Mutational analysis of a nanobody designed against a HEAT repeat protein

The target is a HEAT repeat domain-containing protein from a Gammaproteobacteria bacterium.

Target sequence: MNREEMFMQLMAVARETPETRRQLVTILSQEAFHRQSLLGTLLEDLRMRGAPVEFIECIGFLRDDDTAARALELLRG

Starting nanobody, numbered sequentially along the chain: QVQLQESGGGLVQAGGSLKLSCTASGLTLSNYDNGWFRQIARKKREFVASIEGRSGITNYLDSVKGRFIISRDDAKNTLYLQMNSLKPEDTAVYYCAAAKYYGVDNPNNPEEYWGQGTQVTVSS

The predicted pose of the binder on its target:
Amino acid sequence: MNREEMFMQLMAVARETPETRRQLVTILSQEAFHRQSLLGTLLEDLRMRGAPVEFIECIGFLRDDDTAARALELLRG
Amino acid sequence: QVQLQESGGGLVQAGGSLKLSCTASGLTLSNYDNGWFRQIARKKREFVASIEGRSGITNYLDSVKGRFIISRDDAKNTLYLQMNSLKPEDTAVYYCAAAKYYGVDNPNNPEEYWGQGTQVTVSS
Repeated sequence: MNREEMFMQLMAVARETPETRRQLVTILSQEAFHRQSLLGTLLEDLRMRGAPVEFIECIGFLRDDDTAARALELLRG
Repeated sequence: QVQLQESGGGLVQAGGSLKLSCTASGLTLSNYDNGWFRQIARKKREFVASIEGRSGITNYLDSVKGRFIISRDDAKNTLYLQMNSLKPEDTAVYYCAAAKYYGVDNPNNPEEYWGQGTQVTVSS
């Protein structure tokens, strides 16, 4: 599965999971400094809790500002 | 008592370079995400660059990419901003910041500290 397919799968899963959707919208709505800091915190928390590697990788795509902006648009709609 | 103290600002001609420093006391910078911001008169404070505490991942405002370099010396507990190829539009008061979230459950309430700022003036 390529990166774009993994990203769209993450978006579909997040849209179906109200808690995840809300969390991501809140993080992605922050200005650049706080957004990156929250994403780093989320990724560390996921790693420490043993979340699936593929899920962690997908969340990591959101560090790219254009990808984050796309995600925010898809999750707010 | 936590303090962040910037230094290294000044007057420089366009095309020149400056290196800003931010020395922290009362906290260890590598336990926090660190950033540089700038404020141009009558505008909101603007993000410039950041370095994450543990990962060392850096991020930059698009207009400074390739010209500015953020770094940190953990032994001196000091954050730096090397500013190269300076332009008049880089003229601003530059602030350092340190922030940490204790989880994603409280995303609007980080532990956060700011310096007092140092003036950078780039003449044409």

All structures and changes in binding described here are predictions, not measurements.

1. With the starting nanobody as the template, D105→F replaces a CDR3 aspartate that has no stable contact with the target. The mutation is computed to be strongly unfavorable. No reliable binding mode emerges, which the contacts do not explain.

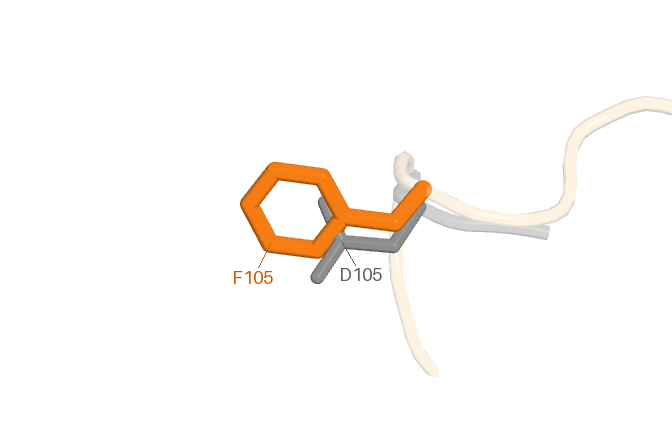
D105→F, with no target residue near enough to draw; close-ups show old side chains in gray, new ones in orange and target residues in blue. Here and below, any dashes link polar atoms that lie close in one sampled model; only those that persist from model to model count as bonds in the text.

2. E52→D shortens a CDR2 side chain that forms a salt bridge with target R63. The change is computed to be highly unfavorable, and the template stands. Aspartate retains the bridge, so the cause is not evident from the contacts.

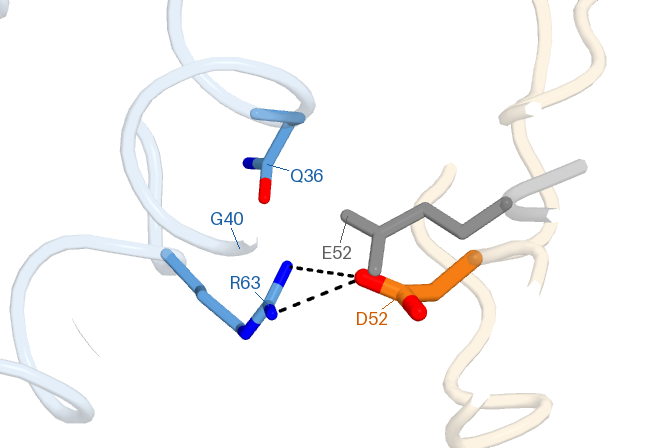
E52→D beside target Q36, G40 and R63.

3. This mutant combines R54→N in CDR2 with Y101→H, P110→Y and E112→Q in CDR3. In the template, R54 pairs with target E44, and Y101 lies against target H34, S37, L38 and T41; P110 grazes H34, while E112 hydrogen-bonds to it. Together the mutations are computed to be very unfavorable. The complex cannot be placed with confidence. Losing a charge pair and shrinking a well-packed ring could both contribute, but their effects are not separable.

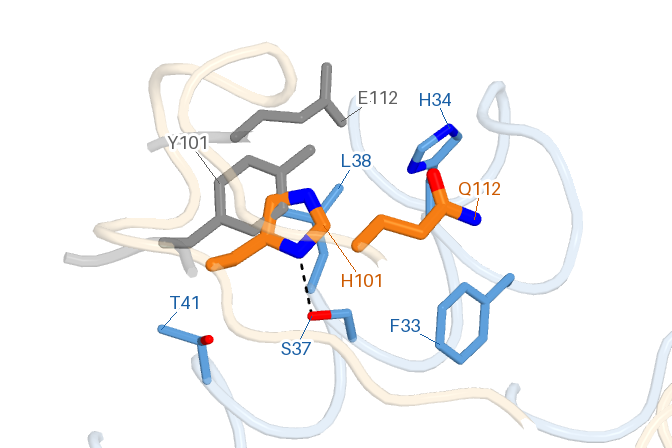
Y101→H and E112→Q with target F33, H34, S37, L38 and T41.

4. Y101→L alone exchanges the ring that covers target H34, S37, L38 and T41 for a branched aliphatic group. Its effect is computed to be strongly unfavorable. No dependable pose remains, suggesting that hydrophobicity is insufficient at this partly polar patch.

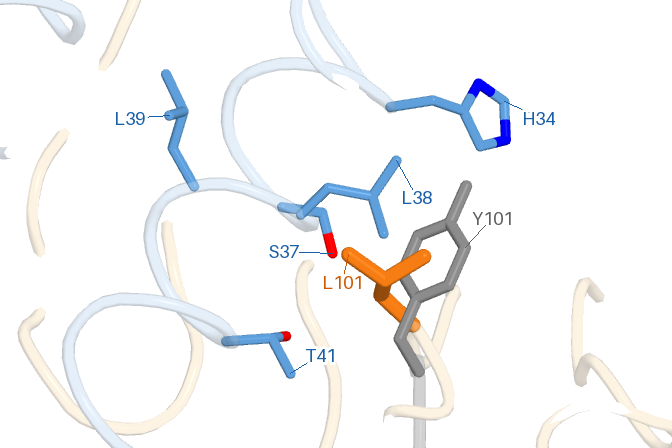
Y101→L, overlaid on the template's pose, with target H34, S37, L38, L39 and T41.

5. G35→R in CDR1 and S50→V in CDR2 accompany Y101→K and P107→F. Originally, G35 skims target F33, S50 rests on it, Y101 covers the patch around target L38, and P107 meets target T26 and L38. The set is computed to be highly unfavorable. Its binding mode is uncertain; crowding around F33 and removal of the tyrosine are both plausible causes.

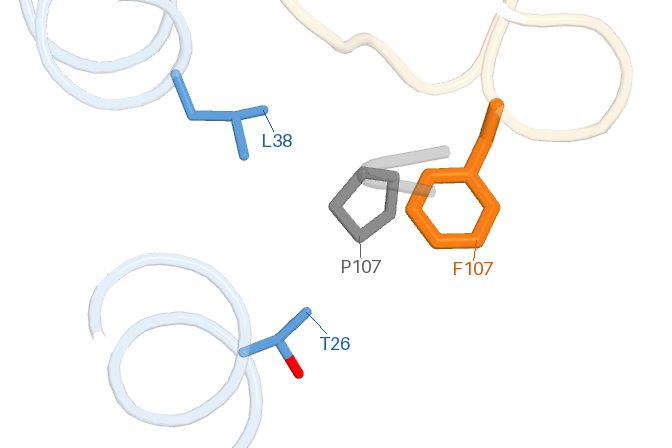
P107→F, superimposed on the template's pose, with target T26 and L38.

6. N34→P, G35→L, S50→N and N59→T alter CDR1 and CDR2. The first two original residues lightly touch target F33, S50 packs against it, and N59 contacts target Q36. The mutant is computed to be very unfavorable and yields no credible pose. Proline may disturb the backbone, or leucine may fill space needed by F33, though neither is tested alone.

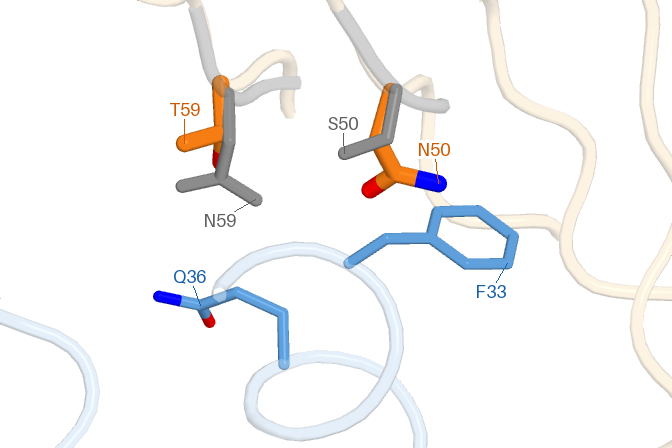
N59→T and S50→N, laid onto the template's pose, with target F33 and Q36.

7. N59→D turns the CDR2 amide lying against target Q36 into a carboxylate of similar size. This is computed to be unfavorable, so asparagine stays. The new charge sits close to target D65, making electrostatic repulsion the likely reason.

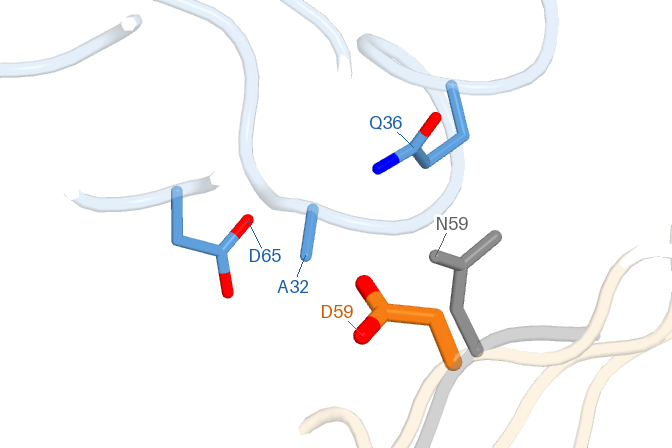
N59→D with target A32, Q36 and D65.

8. N59→E replaces the same neighbor of target Q36 with a longer acid. Glutamate is computed to be strongly unfavorable. No pose is well supported, but the two acidic mutants together suggest that this site near target D65 resists negative charge.

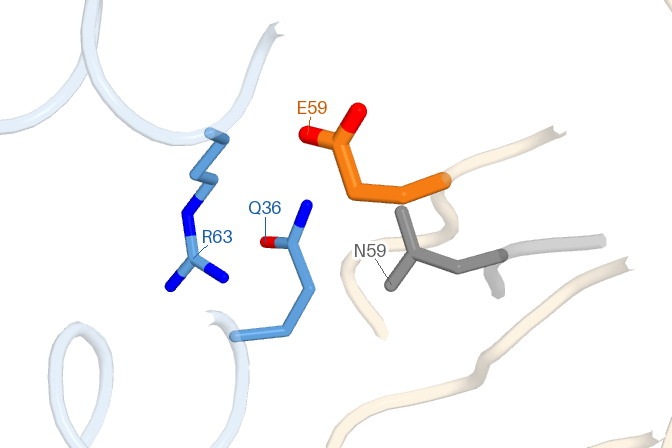
N59→E with target Q36 and R63.

9. V104→Q substitutes a polar side chain for a CDR3 valine packed against target T41 and L42. The substitution is computed to be highly unfavorable, leaving the template unchanged. The binding mode becomes indeterminate, perhaps because a flexible amide is a poor partner for the nonpolar L42.

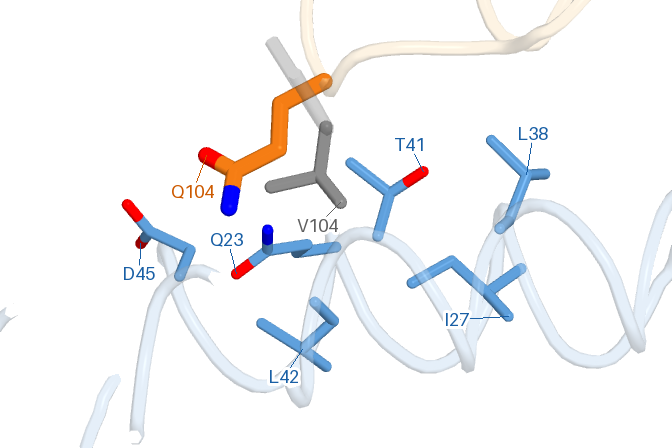
V104→Q with target Q23, I27, L38, T41, L42 and D45.

10. R54→K, I57→Y, A99→L and V104→P span CDR2 and CDR3. Beforehand, R54 bridges to target E44, I57 rests on target R63, A99 on target F33, and V104 on target T41 and L42. The combination is computed to be favorable and becomes the template. L99 extends across target F33, H34 and S37, P104 meets L42 and D45, Y57 stays on R63, and binder D105 gains a hydrogen bond to target Q23. K54 has no persistent partner, and two packing contacts lapse: binder D33 with target F33, and binder Y101 with target T41. Fuller packing by leucine and a stiffer loop from proline may outweigh these losses, although no single mutation can be credited.

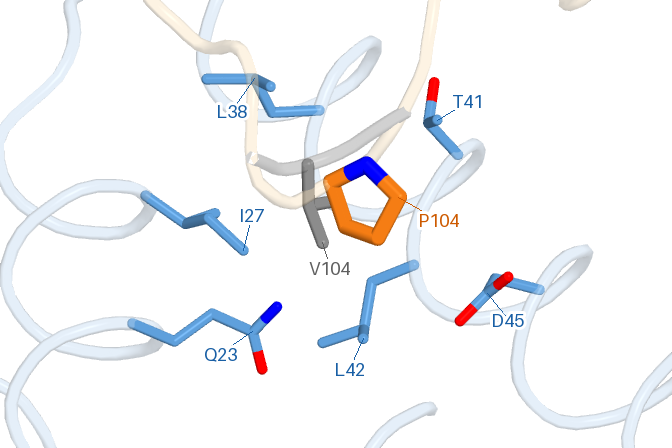
V104→P with target Q23, I27, L38, T41, L42 and D45.

11. E52→D again shortens the partner of target R63, now in the revised template. Here it is computed to be favorable and is carried forward. The salt bridge persists, binder K54 packs and pairs with target E44, and binder Y57 reaches target Q36. Given mutant 2, the shorter acid probably helps only in a suitable setting, perhaps one created by K54 and Y57.

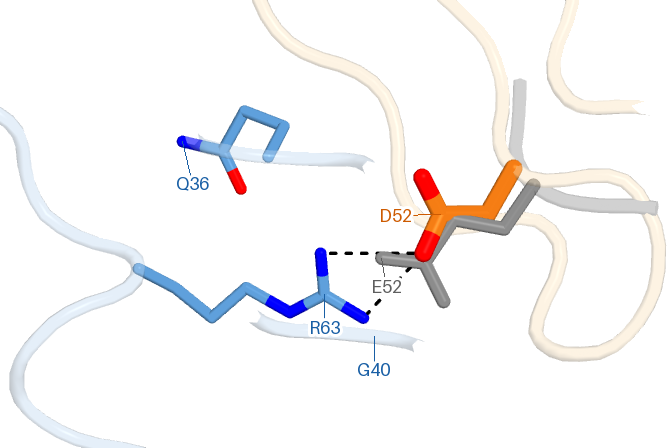
E52→D in the revised template, with target Q36, G40 and R63.

12. D105→F now removes an aspartate that hydrogen-bonds to target Q23. The result is computed to be strongly unfavorable. Phenylalanine packs against target Q23, I27 and L42, and neighboring CDR3 residues gain contacts, but binder K54 and P107 lose their packing on target E44 and L38, respectively. Since mutant 1 also suffers without that hydrogen bond to lose, the ring may simply suit this loop position poorly.

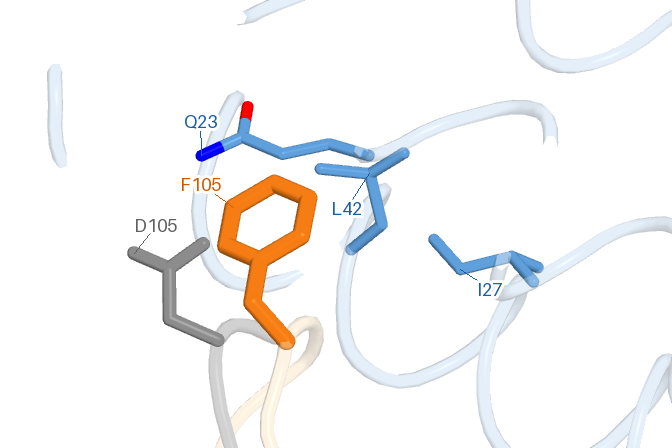
D105→F with target Q23, I27 and L42.

13. Y101→K puts a flexible cation in place of the ring lying on target S37, L38 and T41. The exchange is computed to be very unfavorable and is discarded. No trustworthy pose is found; lysine presumably cannot reproduce the flat packing face, and this patch offers no acid to pair with it.

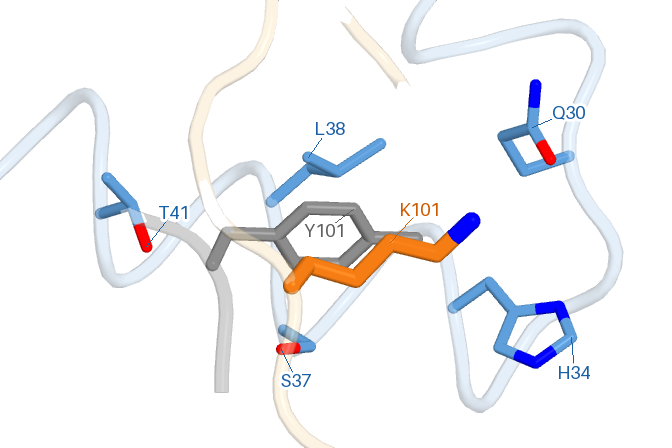
Y101→K with target Q30, H34, S37, L38 and T41.

14. P110→Y changes a CDR3 proline that currently has no lasting target contact. Tyrosine is computed to be favorable and joins the template. It packs against target H34, which binder Y101 now also packs against and hydrogen-bonds to. The backbone of binder P104 gains a hydrogen bond to target Q23, while P107 leaves target L38. The added ring probably helps enclose the histidine. Its presence in mutant 3 is no contradiction, since that mutant had another template and three further mutations.

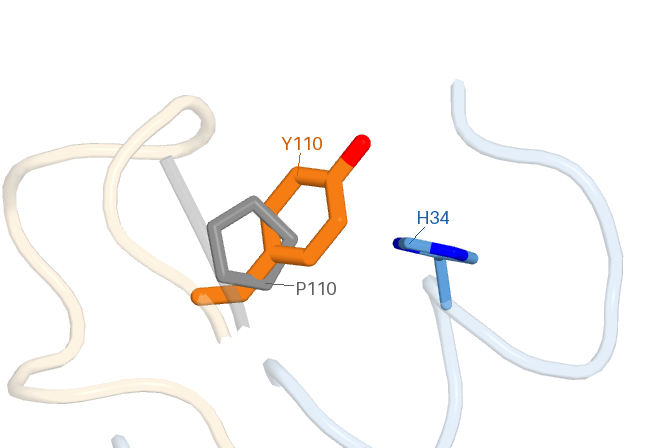
P110→Y beside target H34.

15. G35→N, N59→G, L99→V and Y101→S touch all three CDRs. G35 grazes target F33; N59 contacts target Q36 and hydrogen-bonds to D65; L99 covers target F33, H34 and S37; and Y101 spans target H34, S37, L38 and T41. Collectively they are computed to be highly unfavorable. The nanobody shifts, and its F47 and S50 leave target F33. V99 and S101 both miss H34, although S101 hydrogen-bonds to S37, and N35 and G59 make only glancing contacts. The three smaller side chains likely leave the interface underfilled.

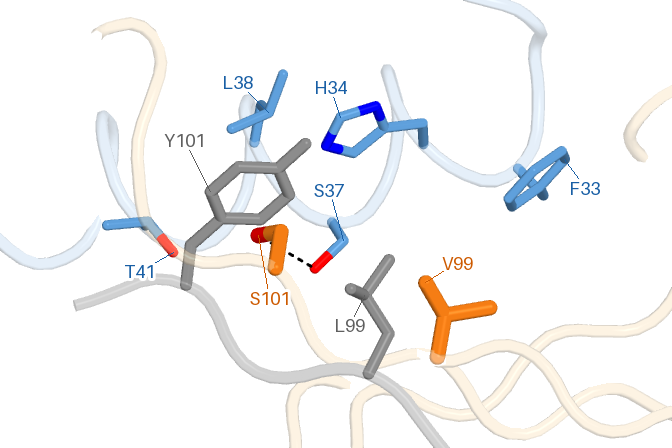
Y101→S and L99→V with target F33, H34, S37, L38 and T41.

16. Y101→W enlarges the ring that hydrogen-bonds to target H34 and packs on H34, S37, L38 and T41. This mutation is computed to be strongly unfavorable. Tryptophan hydrogen-bonds to S37 instead and loses T41, while binder S55 and Y57 lose their hydrogen bonds to target R63. The bulkier ring may seat the nanobody differently enough to loosen CDR2.

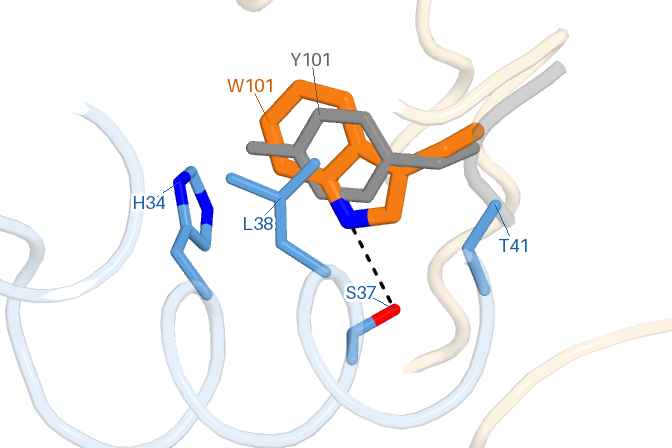
Y101→W with target H34, S37, L38 and T41.

17. Y57→F, L99→G, Y101→F and P104→L are introduced together. Y57 packs on target Q36 and R63 and hydrogen-bonds to the R63 backbone; L99 and Y101 cover the target helix from F33 to T41; and P104 contacts target Q23, T41, L42 and D45. The mutant is computed to be very unfavorable. In a displaced pose, F57 and G99 scarcely reach the target, F101 retains only L38, and L104 only T41 and L42. Removing two hydroxyls, the leucine side chain and the proline constraint may each play a part.

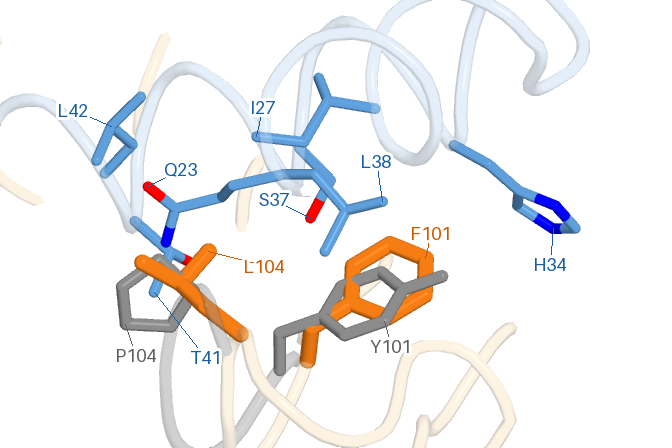
P104→L and Y101→F with target Q23, H34, S37, L38, T41 and L42.

18. D33→T and G35→S in CDR1 join Y57→H and D105→K. D33 hydrogen-bonds to target S37, G35 skims target F33, Y57 engages target Q36 and R63, and D105 hydrogen-bonds to target Q23. The overall effect is computed to be highly unfavorable. T33 keeps the S37 bond, and both new CDR1 residues pack on F33, but binder S50 loses that contact. H57 retains only packing on R63, K105 hardly reaches Q23, and the hydrogen bonds from binder S55 to R63 and N59 to D65 disappear. These losses probably exceed the gains, which include a bond from N59 to the R63 backbone.

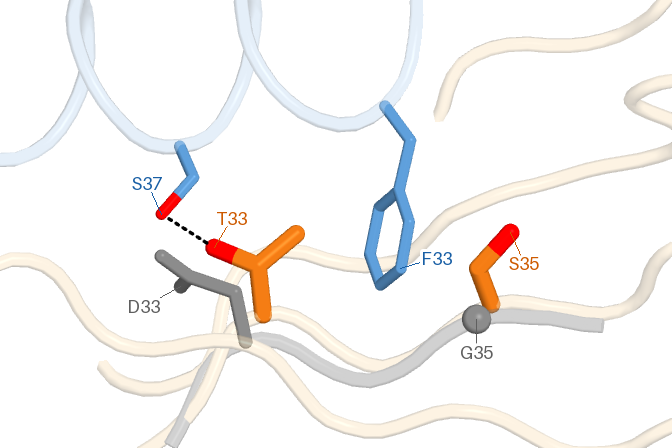
D33→T and G35→S with target F33 and S37.

19. Y57→H, L99→Y, P104→D and D105→S replace the residues contacting, respectively, target Q36 and R63; F33, H34 and S37; Q23, T41, L42 and D45; and Q23. This combination is computed to be strongly unfavorable, and the template is kept. No convincing complex results. Crowding at position 99 or an acid near target D45 could be responsible, but neither is isolated.

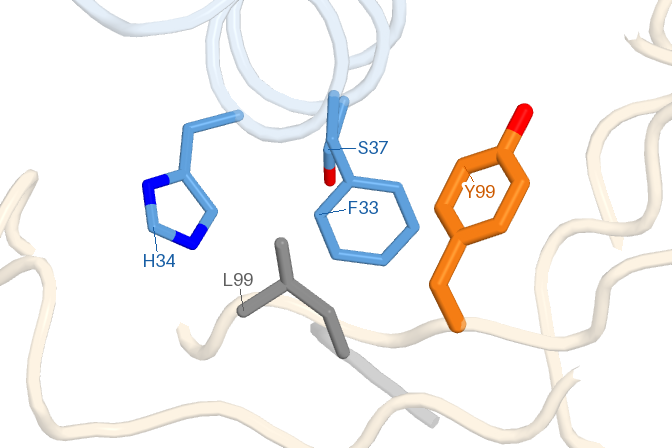
L99→Y with target F33, H34 and S37.

The best design is mutant 14, carrying E52→D, R54→K, I57→Y, A99→L, V104→P and P110→Y. It is computed to be strongly favorable relative to the starting nanobody, and its interface is predicted with confidence.

Final sequence: QVQLQESGGGLVQAGGSLKLSCTASGLTLSNYDNGWFRQIARKKREFVASIDGKSGYTNYLDSVKGRFIISRDDAKNTLYLQMNSLKPEDTAVYYCAALKYYGPDNPNNYEEYWGQGTQVTVSS

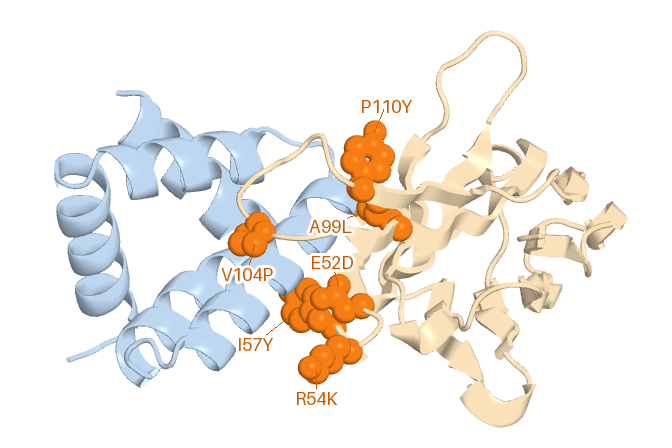
The final complex, with the target in pale blue, the binder in pale orange and side chains that differ from the start as orange spheres.

The predictions favor a binder that closely wraps the target helix from F33 to T41. Target F33 is enclosed by binder F37, F47, S50, A97 and L99, target H34 by binder L99, Y101, Y110 and E112, and target S37 hydrogen-bonds to binder D33. Tyrosine at 101 has the clearest support, since leucine, lysine and tryptophan are each unfavorable alone. A second tyrosine at 110 helps, apparently by adding packing on H34. Toward target L42 and Q23, the preferred arrangement is a compact nonpolar residue at 104, followed by aspartate.

In CDR2, the predictions favor complementary charges: an acid at 52 for target R63 and a base at 54 for target E44, supported by tyrosine at 57 and neutral asparagine at 59. The best length for the acid depends on the rest of the binder, and K54, Y57, L99 and P104 are supported only as a group. The changes to avoid are acids at 59 near target D65, glutamine at 104, phenylalanine at 105 and replacement of Y101. Enlarging G35 beside target F33 also appears risky, though it is tested only in combination.